Mutating a minibinder against p53 and DNA damage-regulated protein 1

The target was p53 and DNA damage-regulated protein 1 from Diptera.

Target sequence: MSKTTEQKCMEILKSTEEVADKVLVNKQELVALDKRRQQNREAIRELEKNTDNSEKKVWTTIGSMLVKMDRAKALELLKKDQQQIEREIQILQSDQKILVNKHRDLEHFNPYTGTHLKPLDPKEFSALKANLPML

Starting binder sequence: SDRERRRYQAQVEELIAIVERLLAQVDPALPGTIRVLNALKRFLERSLRRIGQVDDAEDQRQIADTAASVMALVLQLIAEDLAAQ

The two are predicted to dock like this:
């Protein structure tokens, strides 16, 4: 096999793998962000539901720390975090759309897709058959 | 569903079996062809694992279709290279 043909085959396989891995990782990140979004919705709902004293202190989770702060401040921080989560989700959804289009373009750029394969000429077919007889 | 997942996995397993048969019959004096066929086998095996990691049936189908299309492309490139010898 020529070195150029070998390199082309290896690049096709590598490029397809890289896009497929990124699509999978991106989907896993979207699932994690959706879970955080749901948890924040519940926390905001609980803070809005049962108190009219905005200066009463509540325990609020910031990262891995519990911090005691005013109910109004806790609600403000949770709402800001929710807006950030929504922005991150939108960015990942846009990135996913771009990655899916790249994956489709790899298939379309290839003239040998299953729907558009050209017949091998007799010389190519004879060489393949002689070296790979089960084709 | 699990039935759909198994169907797409079976399609990719069939592609792997074809590549294994090609590897068993390839002329050992063709080390470049052997390297490409081994790389194709690893790609198909990873595609099979990806079908197991994804719950959406349309995503599973797309993985299987891409695996078949890439295999067809690589085998066509091998055929064209052998014909030029």
């Amino acid at each position: 096999m020529s070195k150029t043909t070998e390199q082309k085959c290896m690049e096709i396989l590598k490029s397809t793998e890289e896009v497929a891995d990124k699509v999978l990782v991106n989907k896993q990140e979207l699932v994690a962000l959706d879970k955080r979004r749901q948890q924040n919705r519940e926390a905001i709902r609980e803070l809005e539901k049962n108190t009219d004293n905005s200066e009463k202190k509540v325990w609020t989770t910031i990262g891995s720390m519990l911090v005691k702060m005013d109910r109004a401040k806790a609600l403000e921080l949770l709402k800001k975090d929710q807006q950030q989560i929504e922005r991150e989700i939108q960015i990942l959804q846009s990135d996913q759309k771009i990655l899916v289009n790249k994956h489709r373009d790899l298939e379309h750029f290839n003239p040998y897709t299953g729907t558009h394969l050209k017949p091998l000429d007799p010389k190519e077919f004879s060489a393949l058959k002689a070296n790979l007889p089960m084709l | 569903s699990d039935r759909e997942r198994r169907r797409y996995q079976a399609q990719v397993e069939e592609l792997i079996a074809i590549v294994e048969r090609l590897l068993a019959q390839v002329d050992p004096a063709l080390p470049g062809t052997i390297r490409v066929l081994n790389a194709l086998k690893r790609f198909l095996e990873r595609s099979l694992r990806r079908i197991g990691q994804v719950d959406d049936a349309e995503d599973q189908r797309q993985i299987a279709d891409t695996a078949a299309s890439v295999m067809a492309l690589v085998l066509q490139l091998i055929a064209e290279d052998l014909a030029a010898q």

All structures and effects described here were predicted by computer and judged at the modelled interface, so none is a measurement.

1. The first step was I63Y/V70T, both in the binder's third helix. Ile63 had no lasting contact with the target, while Val70 rested against target Thr16. The pair was superior by the score and became the parent sequence. Tyr63 packed against target Ala20 and His103 and hydrogen-bonded to the backbone of Ala20 and Leu24, whereas Thr70 only grazed the target. The binder also shifted, bringing its Leu40 onto target Leu13, Arg50 onto Leu24 and Arg61 into a salt bridge with Glu107. Tyrosine's reach and hydroxyl plausibly helped, but neither mutation was tried alone.

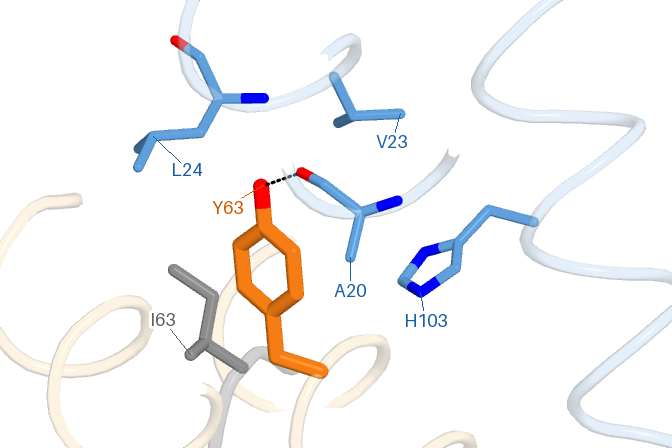
I63Y, with the old side chain in gray, the new one in orange, and target Ala20, Val23, Leu24 and His103 in blue. These views use one predicted model apiece and draw its polar contacts as dashes; the description keeps to bonds found in a majority of the models.

2. R61Y/I78Y changed two more positions in helix 3. Arg61 had paired with target Glu107 while sitting near the like-charged Arg104, and Ile78 had touched target Met1. The result was computed to be neutral. Tyr61 held no contact, Tyr78 reached target Thr5, Cys9 and Pro133, and the binder moved, costing Tyr63 its hydrogen bond to target Ala20. The larger ring's gains may have been offset by these losses.

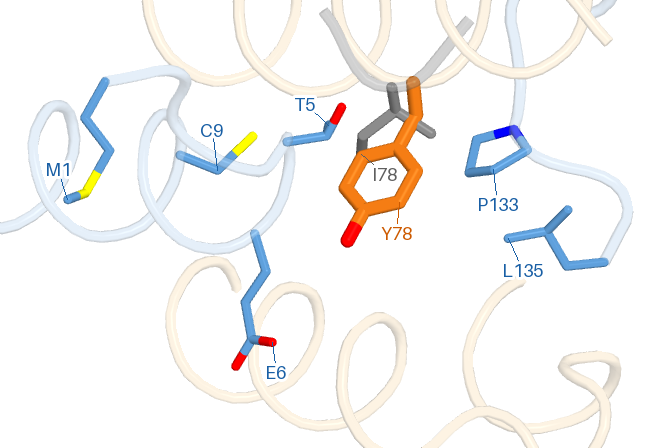
I78Y with target Met1, Thr5, Cys9 and Pro133.

3. Next came R35I/Y63H. Arg35, in helix 2, had formed a salt bridge with target Glu6, and Tyr63 had linked target Ala20, Leu24 and His103. By the score, the variant was level with the parent sequence. Ile35 only brushed the target, and His63 kept just the packing on Ala20. A new hydrogen bond from binder Thr66 to target Glu107 may have compensated, but the result cautioned against crediting step 1 to the tyrosine's hydrogen bonds alone.

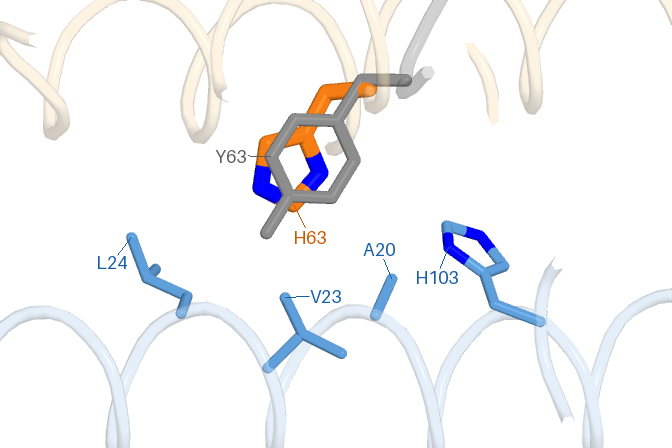
Y63H with target Ala20, Val23, Leu24 and His103.

4. In E14L/L73V, the helix 1 residue Glu14 had no regular target partner, while Leu73 in helix 3 lay against target Ile12 and Pro111. The score showed no real difference. Leu14 stayed out of contact, and the shorter Val73 met target Phe109 instead, in a shifted pose that lacked the salt bridge from binder Asp56 to target Lys27. One hydrophobic contact apparently substituted for another.

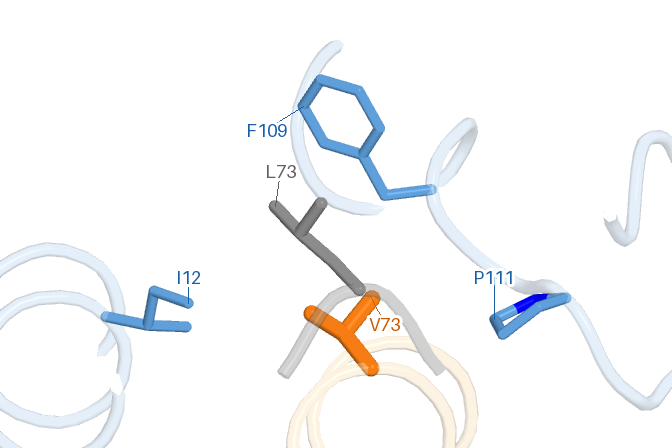
L73V with target Ile12, Phe109 and Pro111.

5. E80A/A83R altered the far end of helix 3, where neither old residue engaged the target consistently in the parent sequence. The change was computed to be neither favorable nor unfavorable. Ala80 made no contact and Arg83 merely skimmed target Asn131, so the added positive charge seemed to find nothing to pair with.

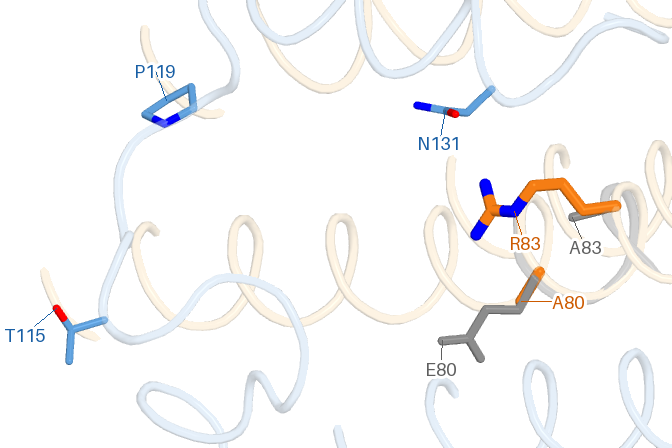
E80A/A83R with target Thr115, Pro119 and Asn131.

6. Q76E/L77R put opposite charges side by side in helix 3. Gln76 had lightly touched target Tyr112, Thr115 and Leu117, and Leu77 had packed against target Lys8 and Cys9. The variant scored on a par with the parent sequence. Glu76 had no partner, while Arg77 retained Cys9, perhaps because arginine's hydrocarbon stem can stand in for part of a leucine. As the binder moved, its Ser69 met target Asn110 and its Leu73 left Pro111.

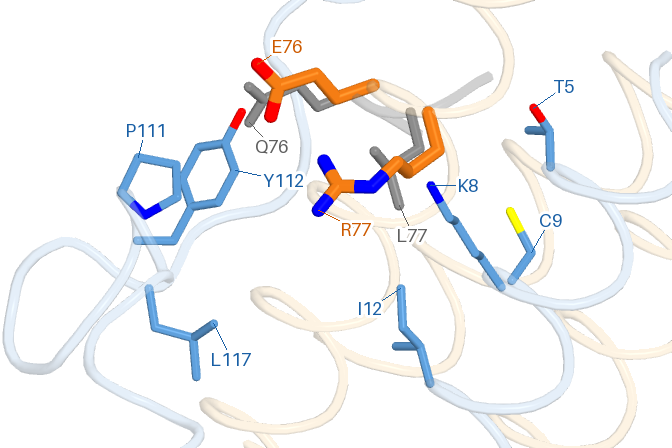
Q76E/L77R with target Lys8, Cys9, Tyr112 and Leu117.

7. D56I/Q76L replaced two polar residues with hydrophobic ones. Asp56, in the loop before helix 3, had been salt-bridged to target Lys27, and Gln76 had sat at the fringe of target Tyr112. The computed effect was negligible. Leu76 packed on Tyr112, but Ile56 only grazed Lys27, and binder Leu73 lost target Pro111. The new packing may simply have balanced what was given up.

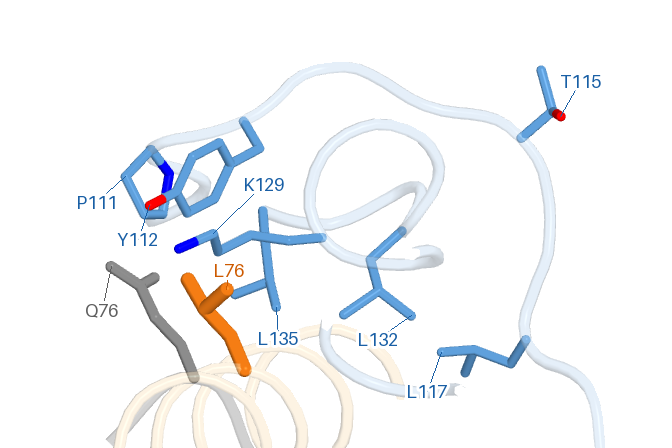
Q76L with target Pro111, Tyr112, Thr115 and Leu117.

8. The next step, E14Q/D65K, removed two acids. Glu14 had been out of contact, whereas Asp65 in helix 3 had lain against target Glu107, a charge of the same sign. The pair was neither superior nor inferior by the score. Gln14 touched nothing, and Lys65 packed on Glu107 without forming a salt bridge. The original repulsion may have been mild, as it often is where water screens the charges.

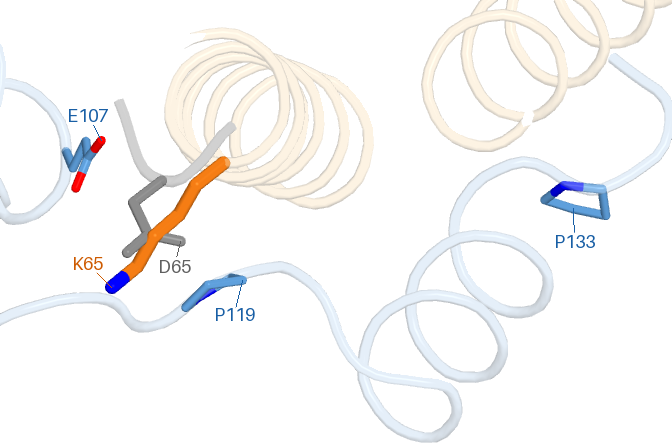
D65K with target Glu107, Pro119 and Pro133.

9. R35K/Q76D revisited Arg35, the partner of target Glu6, and Gln76, which had skirted target Tyr112, Thr115 and Leu117. The variant was computed to be equivalent to the parent sequence. Lys35 preserved the salt bridge, as expected of another long, basic side chain, and Asp76 lost touch with the target. A shift brought binder Arg21 to target Phe125, Thr33 to Met1 and Glu58 into a salt bridge with Arg104. Why these additions brought no gain was unclear.

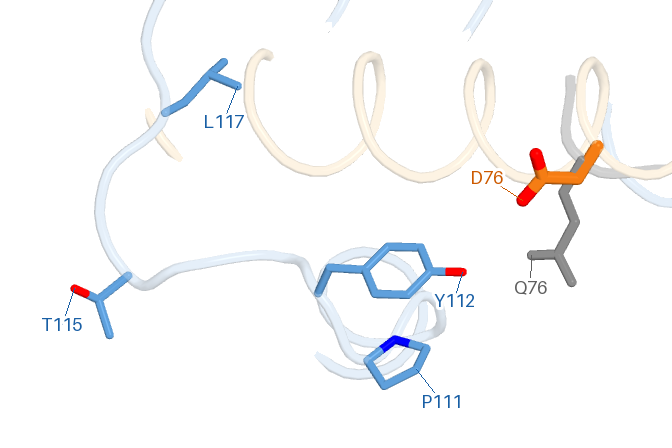
Q76D with target Pro111, Tyr112, Thr115 and Leu117.

10. With R21K/Q53Y, the changes fell on Arg21 in helix 1, which had no persistent contact, and Gln53 in helix 2, which leaned on target Leu24. The score stayed about where it was. Lys21 reached target Phe125 and Tyr53 kept Leu24, while binder Arg50 traded its packing on Leu24 for Glu17, and Leu73 lost Pro111. This looked like a redistribution of contacts with little added overall.

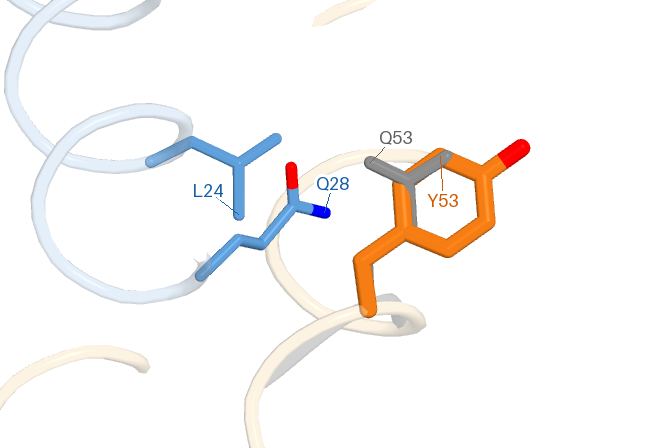
Q53Y with target Leu24 and Gln28.

11. F43Y/E80Q added a hydroxyl to Phe43, whose ring in helix 2 covered target Leu13, Thr16 and Glu17, and neutralized the unengaged Glu80. This was computed to make little difference. Tyr43 held Leu13 and Thr16 but no longer packed on Glu17, and Gln80 met target Tyr112. The ring probably did the useful work at position 43, since the hydroxyl found no hydrogen bond on the target.

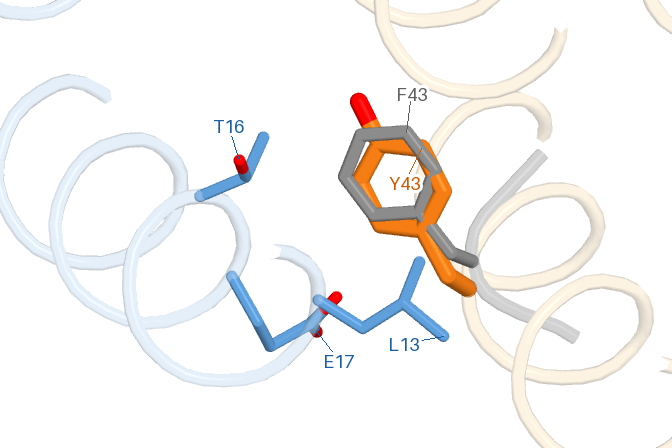
F43Y with target Leu13, Thr16 and Glu17.

12. A39K/M71Q lengthened Ala39, a helix 2 residue resting on target Met10, and replaced Met71, which had no stable target contact in helix 3. The outcome was a tie by the score. Lys39 stretched across target Met10 and Leu13, and Gln71 stayed clear of the target. There was evidently room at position 39, although placing a charge beside hydrophobic residues may have cancelled the extra packing.

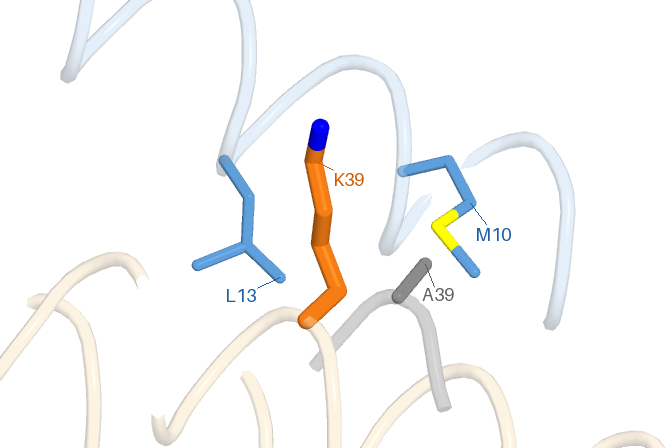
A39K with target Met10 and Leu13.

13. R21W/R35K combined a large aromatic residue at the unengaged position 21 with a substitution of Arg35, the salt-bridge partner of target Glu6. The computed result matched the parent sequence. Lys35 again kept the bridge, and Trp21 lay against target Lys129. In the shifted pose, binder Gln11 met target Pro119 and Thr33 met Met1, while Leu73 left Pro111. Together with step 9, this suggested that lysine could readily replace arginine at position 35.

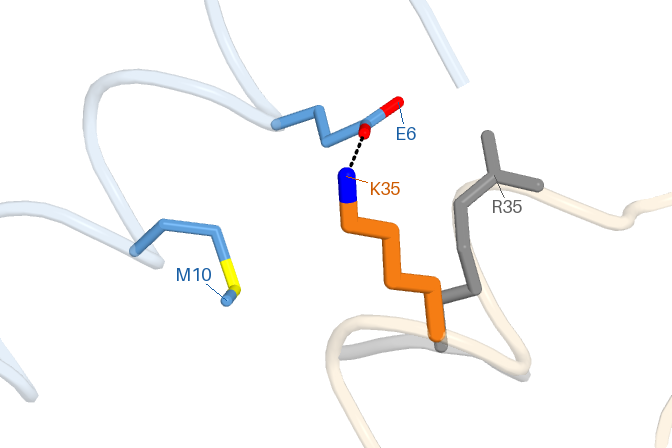
R35K with target Glu6 and Met10.

14. T33I/L73Q swapped polarity at two sites. Thr33 in helix 2 had just brushed target Met1, and Leu73 had packed against target Ile12 and Pro111. The score was essentially unchanged. Ile33 settled on Met1, though binder Ile78 lost that contact as the pose moved. Gln73 packed on target Phe109 and Pro111 and hydrogen-bonded to the Phe109 backbone, which may explain how a polar residue was accommodated there.

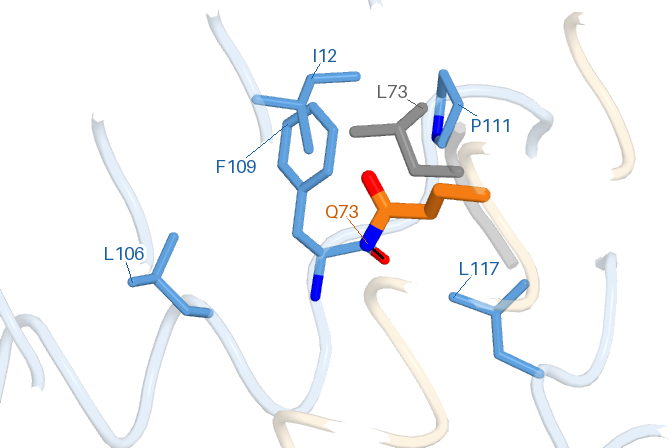
L73Q with target Ile12, Phe109 and Pro111.

15. V54M/L82F enlarged two hydrophobic residues. Val54, in the loop after helix 2, had grazed target Leu24, and Leu82 in helix 3 had held no contact in the parent sequence. The pair came out neutral by the score. Met54 spanned target Leu24 and Lys27, and Phe82 reached Pro133 and Met134. The binder shifted and its Asp56 lost the salt bridge to target Lys27, possibly offsetting this extra coverage at the edges.

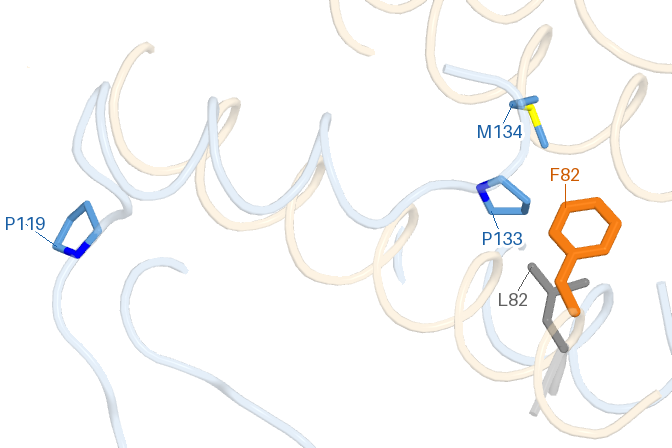
L82F with target Pro119, Pro133 and Met134.

16. E14A/L77I trimmed the non-contacting Glu14 and moved the branch point of Leu77, which sat on target Lys8 and Cys9. No meaningful change was computed. Ala14 remained off the interface and Ile77 kept both contacts, presumably because the two isomers offer similar hydrophobic bulk. Nearby, binder Asp81 lost its hydrogen bonds to target Ser2 without an evident penalty.

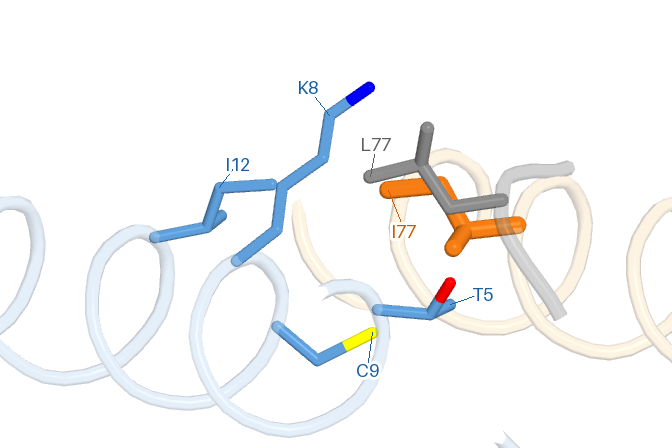
L77I with target Thr5, Lys8, Cys9 and Ile12.

17. T33V/Q62R changed Thr33, which had lightly touched target Met1, and Gln62 in helix 3, which had packed on target His103 and hydrogen-bonded to it and to the Val100 backbone. The pair was computed to be favorable and became the new parent sequence. Val33 packed on Met1. Arg62 gave up the backbone bond but packed on both Val100 and His103 and still hydrogen-bonded to His103, despite lying near the positive target Arg104. The binder shifted, its Glu58 pairing with Arg104 and its Asp56 leaving Lys27. Better packing at both sites was a plausible cause, but the credit could not be divided, and similar Met1 contacts had brought no net gain in steps 9, 13 and 14.

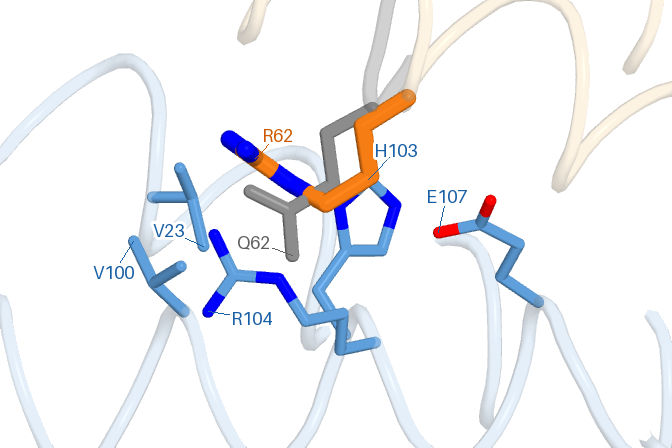
Q62R with target Val100, His103, Arg104 and Glu107.

18. Q25G/L73T shortened Gln25 in helix 1, which had skimmed target Leu135, and Leu73, still against target Ile12 and Pro111. The variant was comparable to the new parent sequence by the score. Gly25 made no contact, and Thr73 only brushed target Ile12, Phe109 and Asn110. As with valine and glutamine earlier, the result suggested that the leucine's packing was dispensable.

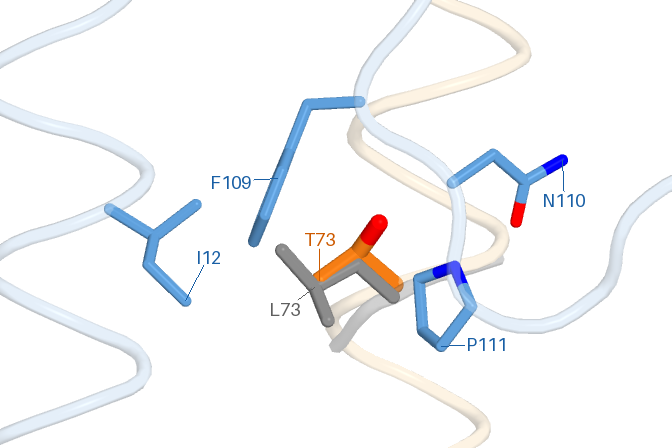
L73T with target Ile12, Phe109, Asn110 and Pro111.

The best design came from step 17 and carried T33V/Q62R/I63Y/V70T. It was superior to the starting binder by the score, and its interface was predicted with confidence.

Final binder sequence: SDRERRRYQAQVEELIAIVERLLAQVDPALPGVIRVLNALKRFLERSLRRIGQVDDAEDQRRYADTAASTMALVLQLIAEDLAAQ

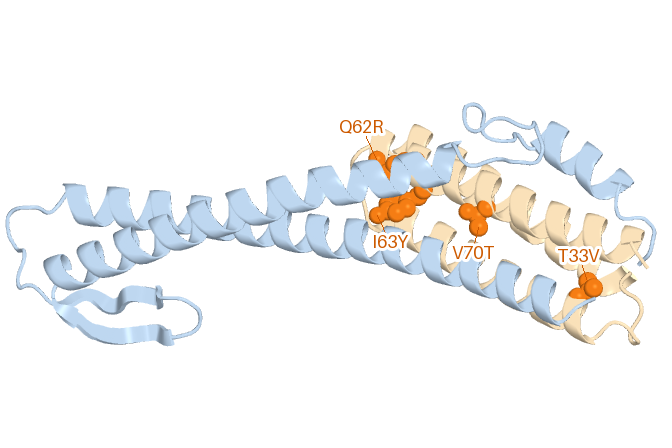
The final complex, with the target in pale blue, the binder in pale orange and the side chains that differ from the start as orange spheres.

The predictions favored a binder that laid helices 2 and 3 along the target's first helix. Hydrophobic binder residues Val33, Val36, Ala39, Leu40, Val74, Leu77 and Ile78 covered the stretch from target Met1 to Leu13, with an aromatic ring at position 43 over Leu13 and Thr16. Charged and polar residues bordered this strip: binder Arg35 paired with target Glu6, Arg46 and Arg50 with Glu17, and Asp81 hydrogen-bonded to Ser2 and Thr5. Many of these positions were never mutated, so their importance was inferred from the model alone.

Both favorable steps included a longer side chain beside target His103, able to pack and hydrogen-bond: Tyr63, which also reached Ala20 and Leu24, and Arg62, which also reached Val100. The predictions favored keeping these with their companion mutations, Thr70 and Val33. Next to them, an acid at binder position 58 complemented target Arg104, and a base at 61 complemented Glu107.

No step was computed to be unfavorable, so the things to avoid were unproductive changes. These included mutating non-contacting positions such as 14 and 71, adding bulk at peripheral positions 21, 53, 54 and 82, and introducing charges with no partner on the target. Positions 73 and 76 accepted varied side chains without a net gain, and an extra contact alone was a poor guide to better predicted binding.